Client: How does an antibody grip a site that mixes greasy side chains with acidic loops and exposed backbone? It has to cover the former while replacing the water around the latter. My target is a response regulator transcription factor from unclassified Chloroflexota.

Target sequence: MAMALDVAIPVVDPYGSVFRLLRSVELPFSLFRVEDTSEIAADAPFAILSSYGKADAAAVEELAGRVPTVVYAVQVRANEPAPLMRAMAYVSDRMPVGLIRDVIVSALSRASV

Starting antibody Fv: VH: QVQLQESGPGLVKPSETLSLTCTVSGFSISKSNVHWVRQAPGKGLEWLGVIYSNGKTKYNTPFTSRLTISVDTSKNQFSLKLSSVTAADTAVYYCAREYNFALAHWGQGTLVTVSS VL: EIVLTQSPDFQSVTPKEKVTITCRASQSADFGLHWYQQKPDQSPKLLIKHTSISASGIPSRFSGSGSGTDFTLTINSLEAEDAATYYCQQSRSRSLTFGQGTKLEIK

Here is the predicted structure of the unmutated complex.
Amino acid sequence: MAMALDVAIPVVDPYGSVFRLLRSVELPFSLFRVEDTSEIAADAPFAILSSYGKADAAAVEELAGRVPTVVYAVQVRANEPAPLMRAMAYVSDRMPVGLIRDVIVSALSRASV
Amino acid sequence: QVQLQESGPGLVKPSETLSLTCTVSGFSISKSNVHWVRQAPGKGLEWLGVIYSNGKTKYNTPFTSRLTISVDTSKNQFSLKLSSVTAADTAVYYCAREYNFALAHWGQGTLVTVSS
Amino acid sequence: EIVLTQSPDFQSVTPKEKVTITCRASQSADFGLHWYQQKPDQSPKLLIKHTSISASGIPSRFSGSGSGTDFTLTINSLEAEDAATYYCQQSRSRSLTFGQGTKLEIK
């Protein structure tokens, strides 16, 4: 599916490091960094949410419950909690760049129906 | 399609509360972020604040003590109240719907004059 | 607060010419800089969002560019209906701000 997006996809990233990493992934759409999930309107078509561990589970549940969401996990460790059931997909900085891209693009394609 | 319309009294006395309503159609207010922006006669645009789709608000710093933005989902309306007004609050007031973090749809504006 | 300073404040221009309006931000406004057109007695109209993405229905003669603190709106072949005031606006911070405006008039 060609991604004919005339929108910027929000990345919730209070520290900025995930946003900078995602720019290197060569995604076929523009990104826009926000600091907080409350800034994302419920009619937003898609969002990417940075996660640094299980302390972010509440934010994932809140955002993914109302907006199609992919979680980008930074430095995923063993024993990461499994309760993040609402997200469409998870990617991490330990994955090859091509796989990160493919997962995000596939999730966006599924969400745009 | 998407429409926004401001309404309220055009004349408000100094020290009183300015009260405006924005009535919307073509989108659900519970799913959108809506902003208030004003423009004094012959001047530029000034952002007042936003109510997010989750009900949280953020106000421009000079207005934090005087400004209230609220929503009534049953009437598909947003409200603005600005207390303790002075002549400096004379302006055209706009409501605007955010889409993709830009103010994509605007009402036509309503002039409020603060005068004795 | 991110302060936006536009240049020029006012410009009288000839139809068919290229017009450039600049917006300088006091801090980086990357990915959150938008442009609006306001004709006399009308509401503002979104032209360009996120530096370079045209809003729906905007003529191709309007384009935006820039990064960091320096942004430009370009009208490649000015038309008479383009006489208006133009505003940049940032949403990079959660406290939105507008530039002071640039008024274009037709000679």
């Amino acid at each position: 599916m060609a991604m004919a997006l005339d929108v910027a996809i929000p990345v919730v990233d209070p520290y900025g490091s995930v946003f900078r990493l995602l720019r290197s992934v060569e995604l076929p759409f523009s990104l826009f960094r926000v600091e907080d999930t409350s800034e994302i309107a419920a009619d937003a078509p898609f969002a990417i949410l940075s996660s640094y561990g299980k302390a972010d589970a509440a934010a994932v549940e809140e955002l993914a419950g109302r907006v199609p969401t992919v979680v980008y996990a930074v430095q995923v460790r063993a024993n990461e909690p499994a309760p993040l059931m609402r997200a469409m997909a998870y990617v991490s900085d330990r994955m090859p760049v091509g796989l990160i891209r493919d997962v995000i693009v596939s999730a966006l394609s599924r969400a745009s129906v | 399609q998407v429409q926004l319309q401001e309404s309220g009294p055009g004349l408000v006395k100094p020290s009183e509360t300015l009260s405006l309503t924005c009535t919307v159609s073509g989108f659900s207010i519970s799913k959108s972020n809506v902003h208030w922006v004003r423009q004094a006669p012959g001047k530029g645009l000034e952002w007042l604040g936003v109510i997010y789709s989750n009900g949280k608000t953020k106000y421009n710093t000079p207005f934090t003590s005087r400004l209230t933005i609220s929503v009534d989902t049953s009437k598909n309306q947003f409200s603005l109240k600005l207390s303790s007004v002075t002549a400096a609050d004379t302006a055209v007031y706009y409501c605007a719907r955010e889409y993709n973090f830009a103010l994509a749809h605007w009402g036509q504006g309503t002039l409020v004059t603060v005068s004795s | 607060e991110i302060v936006l300073t536009q240049s020029p404040d006012f410009q009288s221009v000839t139809p068919k010419e290229k017009v450039t309006i600049t917006c300088r931000a006091s801090q980086s406004a990357d990915f959150g800089l938008h442009w609006y057109q306001q004709k006399p007695d009308q509401s503002p109209k979104l032209l360009i969002k996120h530096t370079s993405i045209s809003a729906s229905g905007i003529p191709s003669r309007f384009s935006g560019s820039g990064s960091g603190t320096d942004f430009t709106l370009t009208i490649n072949s000015l038309e008479a209906e383009d006489a208006a005031t133009y505003y940049c606006q940032q949403s990079r911070s959660r406290s939105l701000t507008f530039g002071q405006g640039t008024k274009l008039e037709i000679k």

Consultant: Each change has to be weighed for both shape and polarity. The structures here are computed, and each verdict rests on a predicted assessment of the interface, not a measured affinity. Every trial is built on and compared with the best design so far, the reference. Numbering runs sequentially along each chain, without any antibody numbering scheme.

Client: The first trial is heavy-chain Ser53Arg + Phe101Tyr. The serine hydrogen-bonds to the backbone of target Ala42, and the phenylalanine rests against target Pro10, Phe32 and Val34. What happens?

Consultant: Computed binding goes down sharply, and no reliable pose emerges. Arginine may be too bulky for the serine's place, and tyrosine may push a hydroxyl into a nonpolar patch, but this pair cannot separate the two effects.

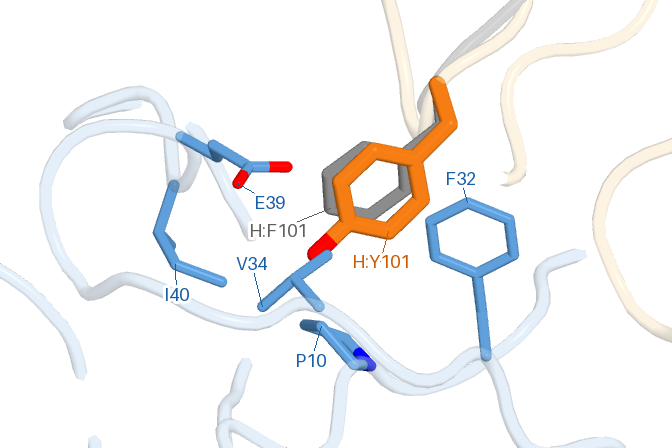
Heavy-chain Phe101Tyr laid onto the reference pose, with the old side chain gray, the new one orange, and target Pro10, Phe32, Val34, Glu39 and Ile40 blue. These views use one predicted model apiece and draw its polar contacts as dashes; the text goes by what most predictions agree on, which may be fewer bonds.

Client: What about heavy-chain Lys31Asp + Tyr99Lys? The lysine, in CDR-H1, pairs its backbone with that of target Ala42 and Asp43, while the tyrosine, in CDR-H3, touches target Val7.

Consultant: That is a large predicted loss, with no trustworthy placement of the antibody. Repulsion between the new aspartate and target Asp43 is plausible, as is losing the aromatic cover over the valine.

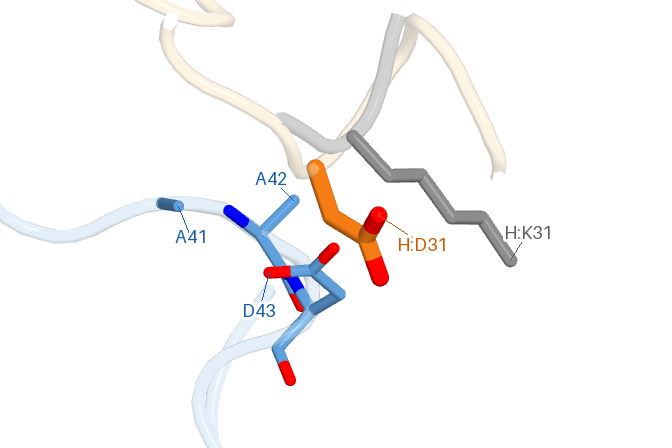
Heavy-chain Lys31Asp laid onto the reference pose beside target Ala41, Ala42 and Asp43.

Client: And heavy-chain Asn100Phe alone? This CDR-H3 asparagine lies against target Val7 and Ala8 and hydrogen-bonds to the alanine's backbone.

Consultant: Predicted affinity decreases greatly. The new contacts are uncertain, but a phenyl ring needs more room than an amide and cannot form that hydrogen bond, which probably leaves the target backbone without a partner.

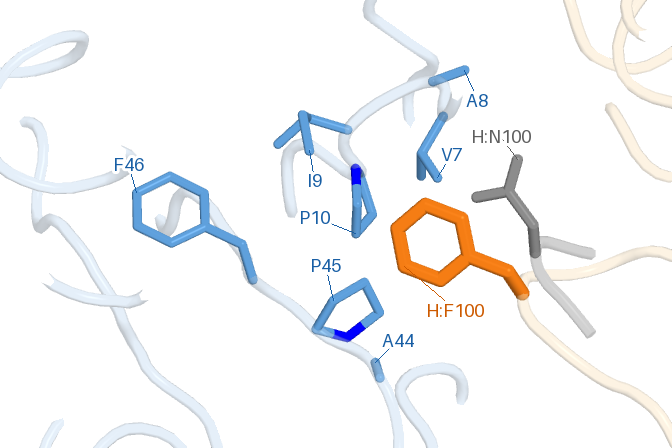
Heavy-chain Asn100Phe among target Val7, Ala8, Pro10 and Pro45.

Client: Light-chain Ile53, in CDR-L2, leans on target Asp6 and Val7. How does Ile53Thr fare?

Consultant: It is predicted to be strongly deleterious, leaving no dependable pose. Threonine keeps the branched shape but is smaller and more polar, so the isoleucine's hydrocarbon surface seems to matter along this loop.

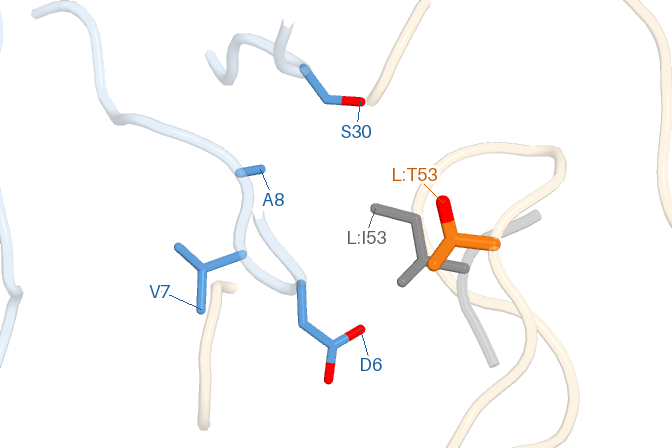
Light-chain Ile53Thr beside target Asp6, Val7, Ala8 and Ser30.

Client: Take heavy-chain Lys31His + light-chain His50Trp. The lysine makes those backbone bonds to target Ala42 and Asp43, and the CDR-L2 histidine contacts target Ala8 and Phe32.

Consultant: Together they are predicted to diminish binding severely, and the complex cannot be placed with confidence. Tryptophan may overfill the space beside those two target residues, though neither change is tested alone.

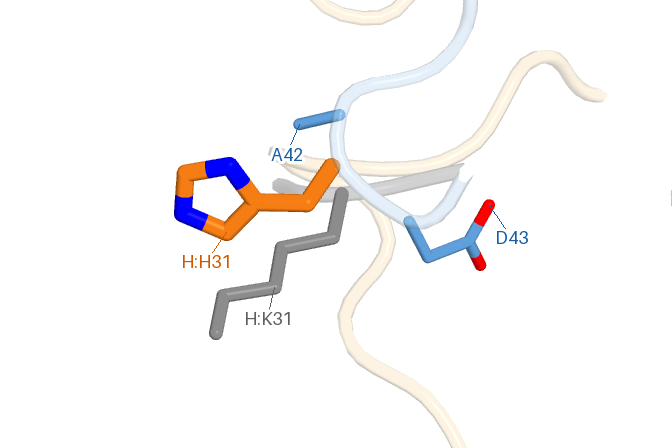
Heavy-chain Lys31His laid onto the reference pose near target Ala42 and Asp43.

Client: What does heavy-chain Ser53Tyr do, at the CDR-H2 serine that bonds to the backbone of target Ala42?

Consultant: It brings a large predicted loss, without a credible pose to inspect. Tyrosine also has a hydroxyl, but carries it much farther out. A need for a short side chain would fit both this result and the earlier pair containing arginine.

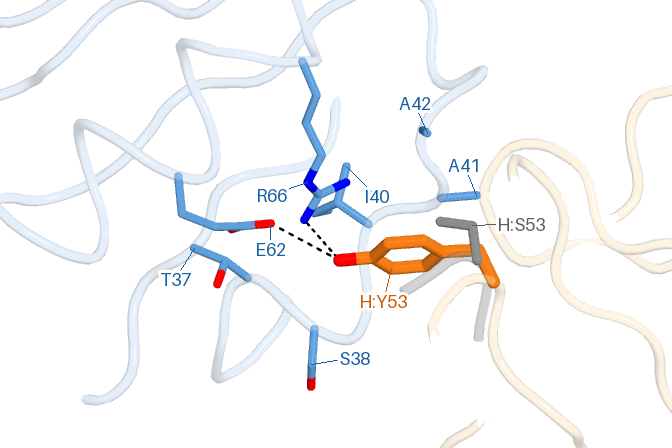
Heavy-chain Ser53Tyr with target Ser38, Ile40, Ala41 and Ala42.

Client: How about heavy-chain Lys31Asp + Asn100His? Both original residues bond to target backbone, the lysine at Ala42 and Asp43, the asparagine at Ala8.

Consultant: Computed binding goes far down, and the geometry is unresolved. Histidine can hydrogen-bond, but its ring may not match the amide's reach and angle. The added negative charge near target Asp43 could also contribute.

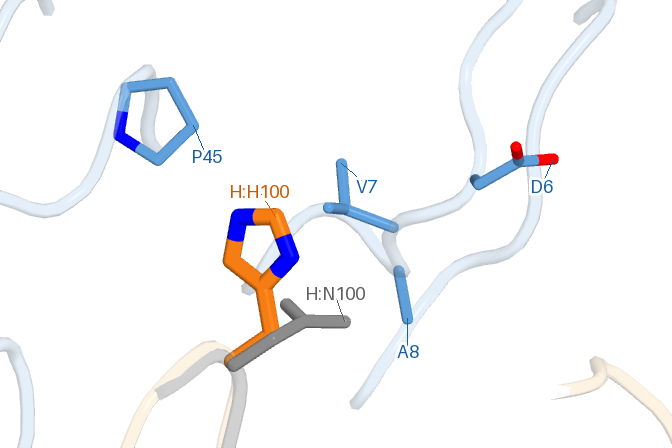
Heavy-chain Asn100His laid onto the reference pose by target Asp6, Val7, Ala8 and Pro45.

Client: Light-chain Leu96, in CDR-L3, has no consistent contact with the target. What comes of Leu96Trp?

Consultant: Predicted affinity increases, and this variant becomes the reference. The tryptophan makes no consistent target contact either. Meanwhile, heavy-chain Lys56 leaves target Ser38, and light-chain Arg94 loses its salt bridge to target Glu39. The contacts do not explain the gain; perhaps the larger ring supports the neighbouring antibody loops.

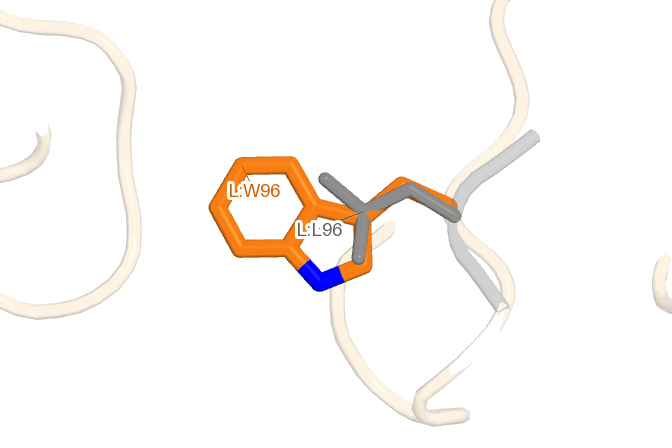
Light-chain Leu96Trp, with no target residue near enough to be drawn.

Client: On that reference, consider heavy-chain Ser32Asp + Asn100Ser. The CDR-H1 serine hydrogen-bonds to target Asp43, and the asparagine to the backbone of target Ala8.

Consultant: The pair is predicted to be highly deleterious and gives no convincing pose. One change puts an acid where it would face another acid, and the other may leave a side chain too short to reach the backbone. Either could be responsible.

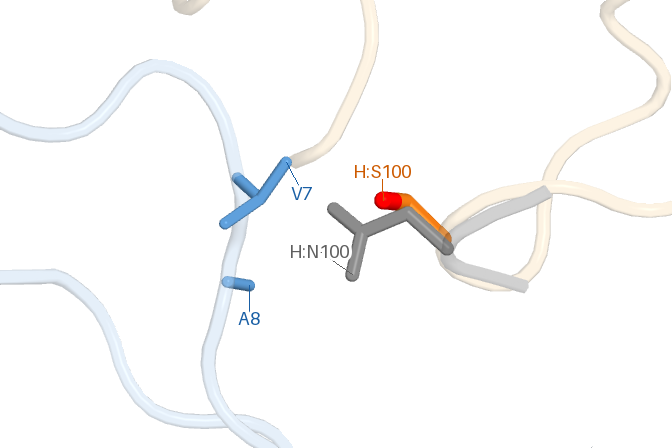
Heavy-chain Asn100Ser laid onto the reference pose beside target Val7 and Ala8.

Client: Light-chain Lys49 is a framework residue that hydrogen-bonds to the backbone of target Asp6. What is the effect of Lys49Val?

Consultant: There is a steep predicted loss, and the binding mode becomes uncertain. Valine has neither the length nor the donor group for that bond, which suggests that this framework position is a working part of the interface.

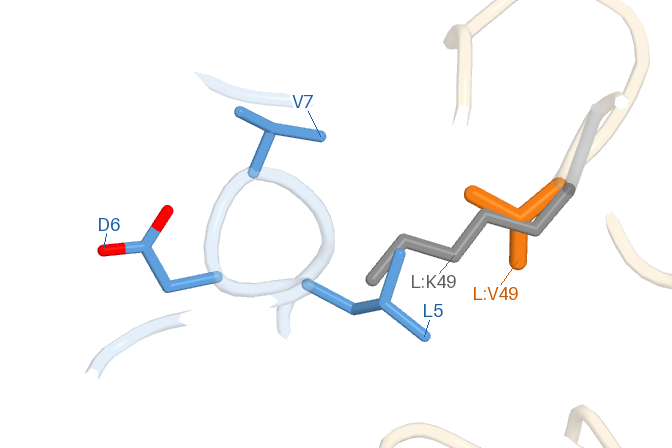
Light-chain Lys49Val near target Leu5, Asp6 and Val7.

Client: And heavy-chain Ser32Asp + Asn33Arg? The serine bonds to target Asp43, while the asparagine bonds to the backbone of target Glu39 and touches target Ala41.

Consultant: Computed binding goes down, and the antibody adopts a different pose. The aspartate only grazes target Leu84. The arginine bonds to the backbone of target Ala87 and Met88, but sits near the like charge of target Arg110. Presumably the pair no longer suits the original acidic loop, and the new contacts do not compensate.

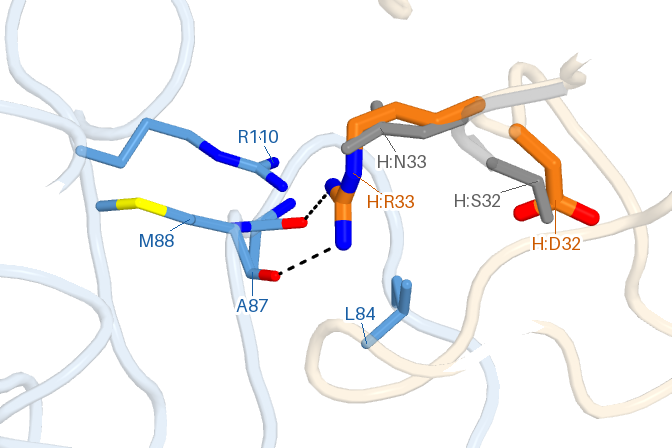
Heavy-chain Ser32Asp + Asn33Arg near target Leu84, Ala87, Met88 and Arg110, with the reference binder laid onto the variant's pose.

Client: Heavy-chain Glu98, in CDR-H3, just brushes target Glu39. How does Glu98Asp compare?

Consultant: It is predicted to be neutral, so the reference keeps glutamate. The shorter acid has no persistent target contact, and there was probably little interaction to lose.

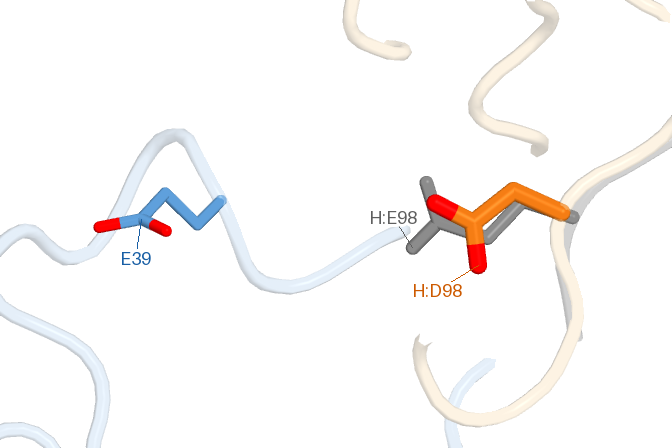
Heavy-chain Glu98Asp with target Glu39.

Client: What of heavy-chain Asn100Phe now that light-chain Trp96 is present? It again replaces the amide bonded to the backbone of target Ala8.

Consultant: Predicted affinity decreases sharply, with no reliable pose. Getting the same result in both backgrounds strengthens the inference that this spot needs a compact hydrogen-bonding group.

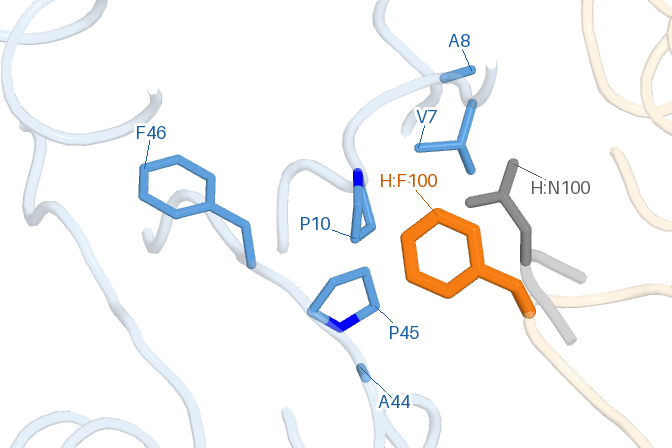
Heavy-chain Asn100Phe with target Val7, Ala8, Pro10, Ala44, Pro45 and Phe46.

Client: Consider light-chain Thr51Val + Arg92Pro. The CDR-L2 threonine makes no regular target contact, and the CDR-L3 arginine lies close to target Arg33.

Consultant: These are predicted to boost binding, and both enter the reference. The valine stays out of regular contact, while the proline settles against target Phe32 and Val34. Heavy-chain Phe101 now reaches target Ile40, and light-chain Asp30 gains a salt bridge to target Arg23 and a backbone-to-backbone bond with target Arg33. Trading charge repulsion for nonpolar contact is a likely reason, although the valine's share is unknown.

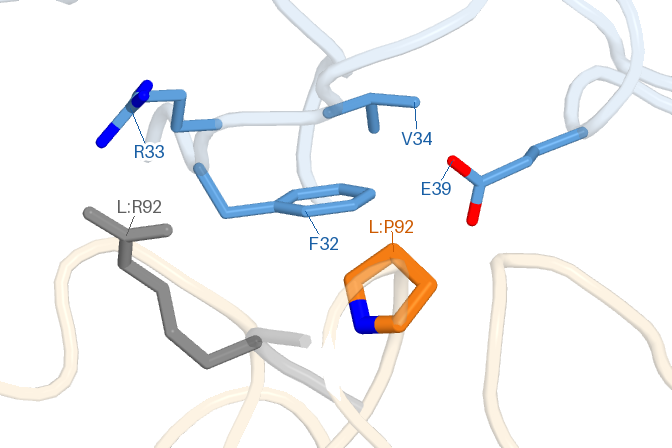
Light-chain Arg92Pro by target Phe32, Arg33, Val34 and Glu39, with the earlier binder laid onto the variant's pose.

Client: Heavy-chain Phe101 now touches target Pro10, Phe32, Val34, Glu39 and Ile40. What happens with Phe101Ile?

Consultant: Computed binding goes down a long way. Of those partners, isoleucine keeps only Phe32. Heavy-chain Asn100 also loses target Val7, light-chain Asp30 loses its salt bridge, and light-chain Ser93 loses a hydrogen bond to target Glu39, though heavy-chain Lys58 gains a salt bridge to that glutamate. Hydrophobicity alone seems insufficient: spanning this patch probably takes a broad, flat ring.

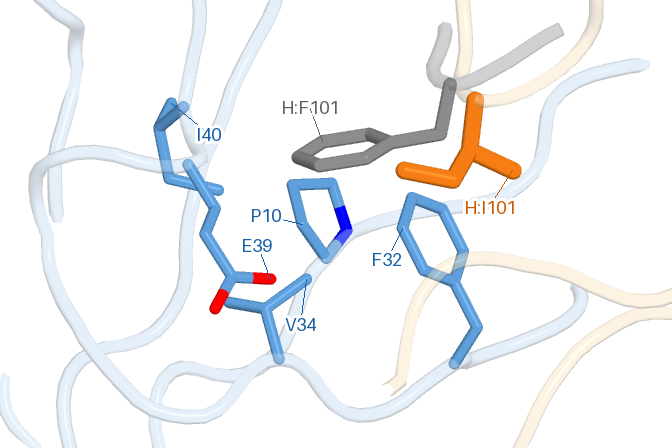
Heavy-chain Phe101Ile among target Pro10, Phe32, Val34, Glu39 and Ile40.

Client: What about heavy-chain Lys31Val by itself? The lysine touches target Ala42 and shares backbone bonds with it and target Asp43.

Consultant: Predicted affinity is essentially unchanged, and the lysine stays. Valine preserves both backbone bonds and touches both residues. The position appears to work through its main chain, with no need for positive charge. That does not establish whether aspartate or histidine alone is tolerated.

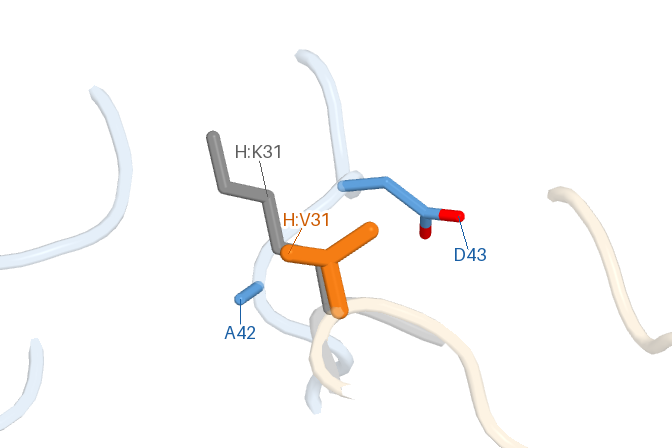
Heavy-chain Lys31Val beside target Ala42 and Asp43.

Client: Light-chain Asp30, in CDR-L1, contacts target Phe19 and Arg33, pairs with the latter's backbone and forms a salt bridge with target Arg23. How does Asp30Ala do?

Consultant: Computed binding holds about level, and the change is not carried forward. Only the backbone bond remains. The salt bridge may contribute little overall, perhaps because its attraction barely repays the cost of stripping water from both charges.

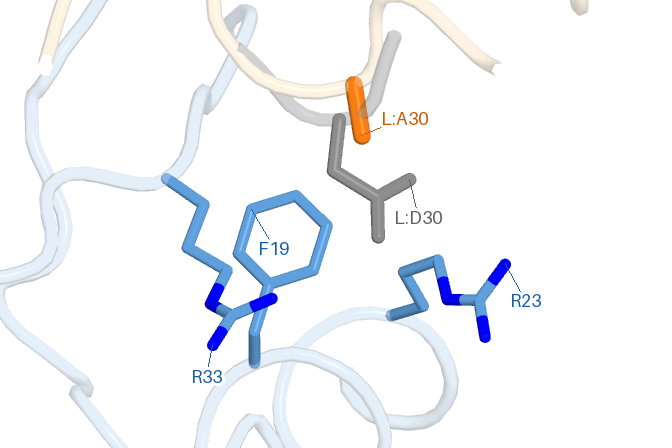
Light-chain Asp30Ala with target Phe19, Arg23 and Arg33.

Client: And light-chain Asp30Tyr + Arg94Gly? The aspartate has those same contacts. In the reference, the CDR-L3 arginine forms a salt bridge with target Glu35 while lying near target Arg33.

Consultant: This is a predicted gain, and the pair joins the reference. Tyrosine keeps the backbone bond and lies against target Phe19, Arg23 and Arg33, while glycine has no lasting target contact. Heavy-chain Lys58 gains a salt bridge to target Glu39, and heavy-chain Tyr99 regains target Val7. Light-chain Phe31 lets go of target Arg33 and Glu35, and light-chain Ser93 loses its bond to that glutamate's backbone. Aromatic contact and reduced repulsion may both help, but their shares cannot be separated.

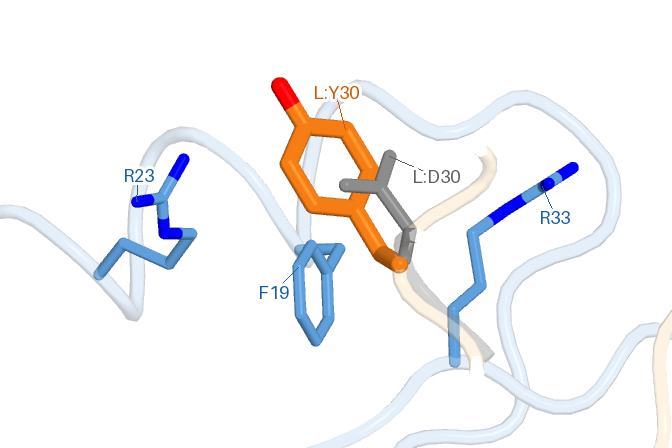
Light-chain Asp30Tyr with target Phe19, Arg23 and Arg33.

Client: Which design comes out best overall?

Consultant: The one carrying light-chain Asp30Tyr + Thr51Val + Arg92Pro + Arg94Gly + Leu96Trp, with the heavy chain unchanged. Its computed binding is far above that of the start, and its interface is modelled with confidence.

Its sequence: VH: QVQLQESGPGLVKPSETLSLTCTVSGFSISKSNVHWVRQAPGKGLEWLGVIYSNGKTKYNTPFTSRLTISVDTSKNQFSLKLSSVTAADTAVYYCAREYNFALAHWGQGTLVTVSS VL: EIVLTQSPDFQSVTPKEKVTITCRASQSAYFGLHWYQQKPDQSPKLLIKHVSISASGIPSRFSGSGSGTDFTLTINSLEAEDAATYYCQQSPSGSWTFGQGTKLEIK

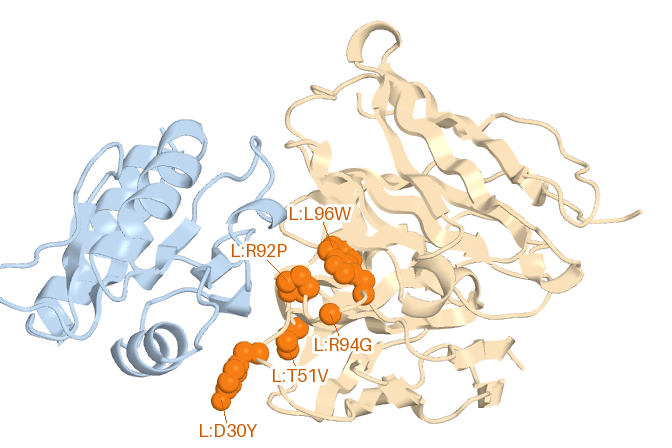
The whole final complex, with the target pale blue, the binder pale orange and side chains that differ from the start as orange spheres.

Client: So what does this target want from a binder?

Consultant: The predictions favor a nonpolar aromatic centre surrounded by well-placed hydrogen bonds. Heavy-chain Phe101 covers target Pro10, Phe32 and Val34, with light-chain His50 and Pro92 alongside. Compact polar side chains at heavy-chain Asn33, Ser53 and Asn100 meet exposed target backbone. Light-chain Lys49 supplies a long donor and light-chain Ile53 a hydrocarbon surface for the loop around target Asp6. Heavy-chain Ser32 and Arg97 answer target Asp43, and heavy-chain Lys58 answers target Glu39.

They also favor light-chain Trp96, for unclear reasons, and, on the evidence of paired changes, light-chain Tyr30 and a CDR-L3 without arginines near target Arg33. Heavy-chain position 31 and light-chain position 30 bond through their backbones and allow some variety.

The predictions argue against bulky replacements for heavy-chain Ser53 or Asn100, removing the ring of heavy-chain Phe101, and shortening light-chain Lys49 or Ile53. Acids facing target Asp43 also look worth avoiding, though they appear only alongside other changes.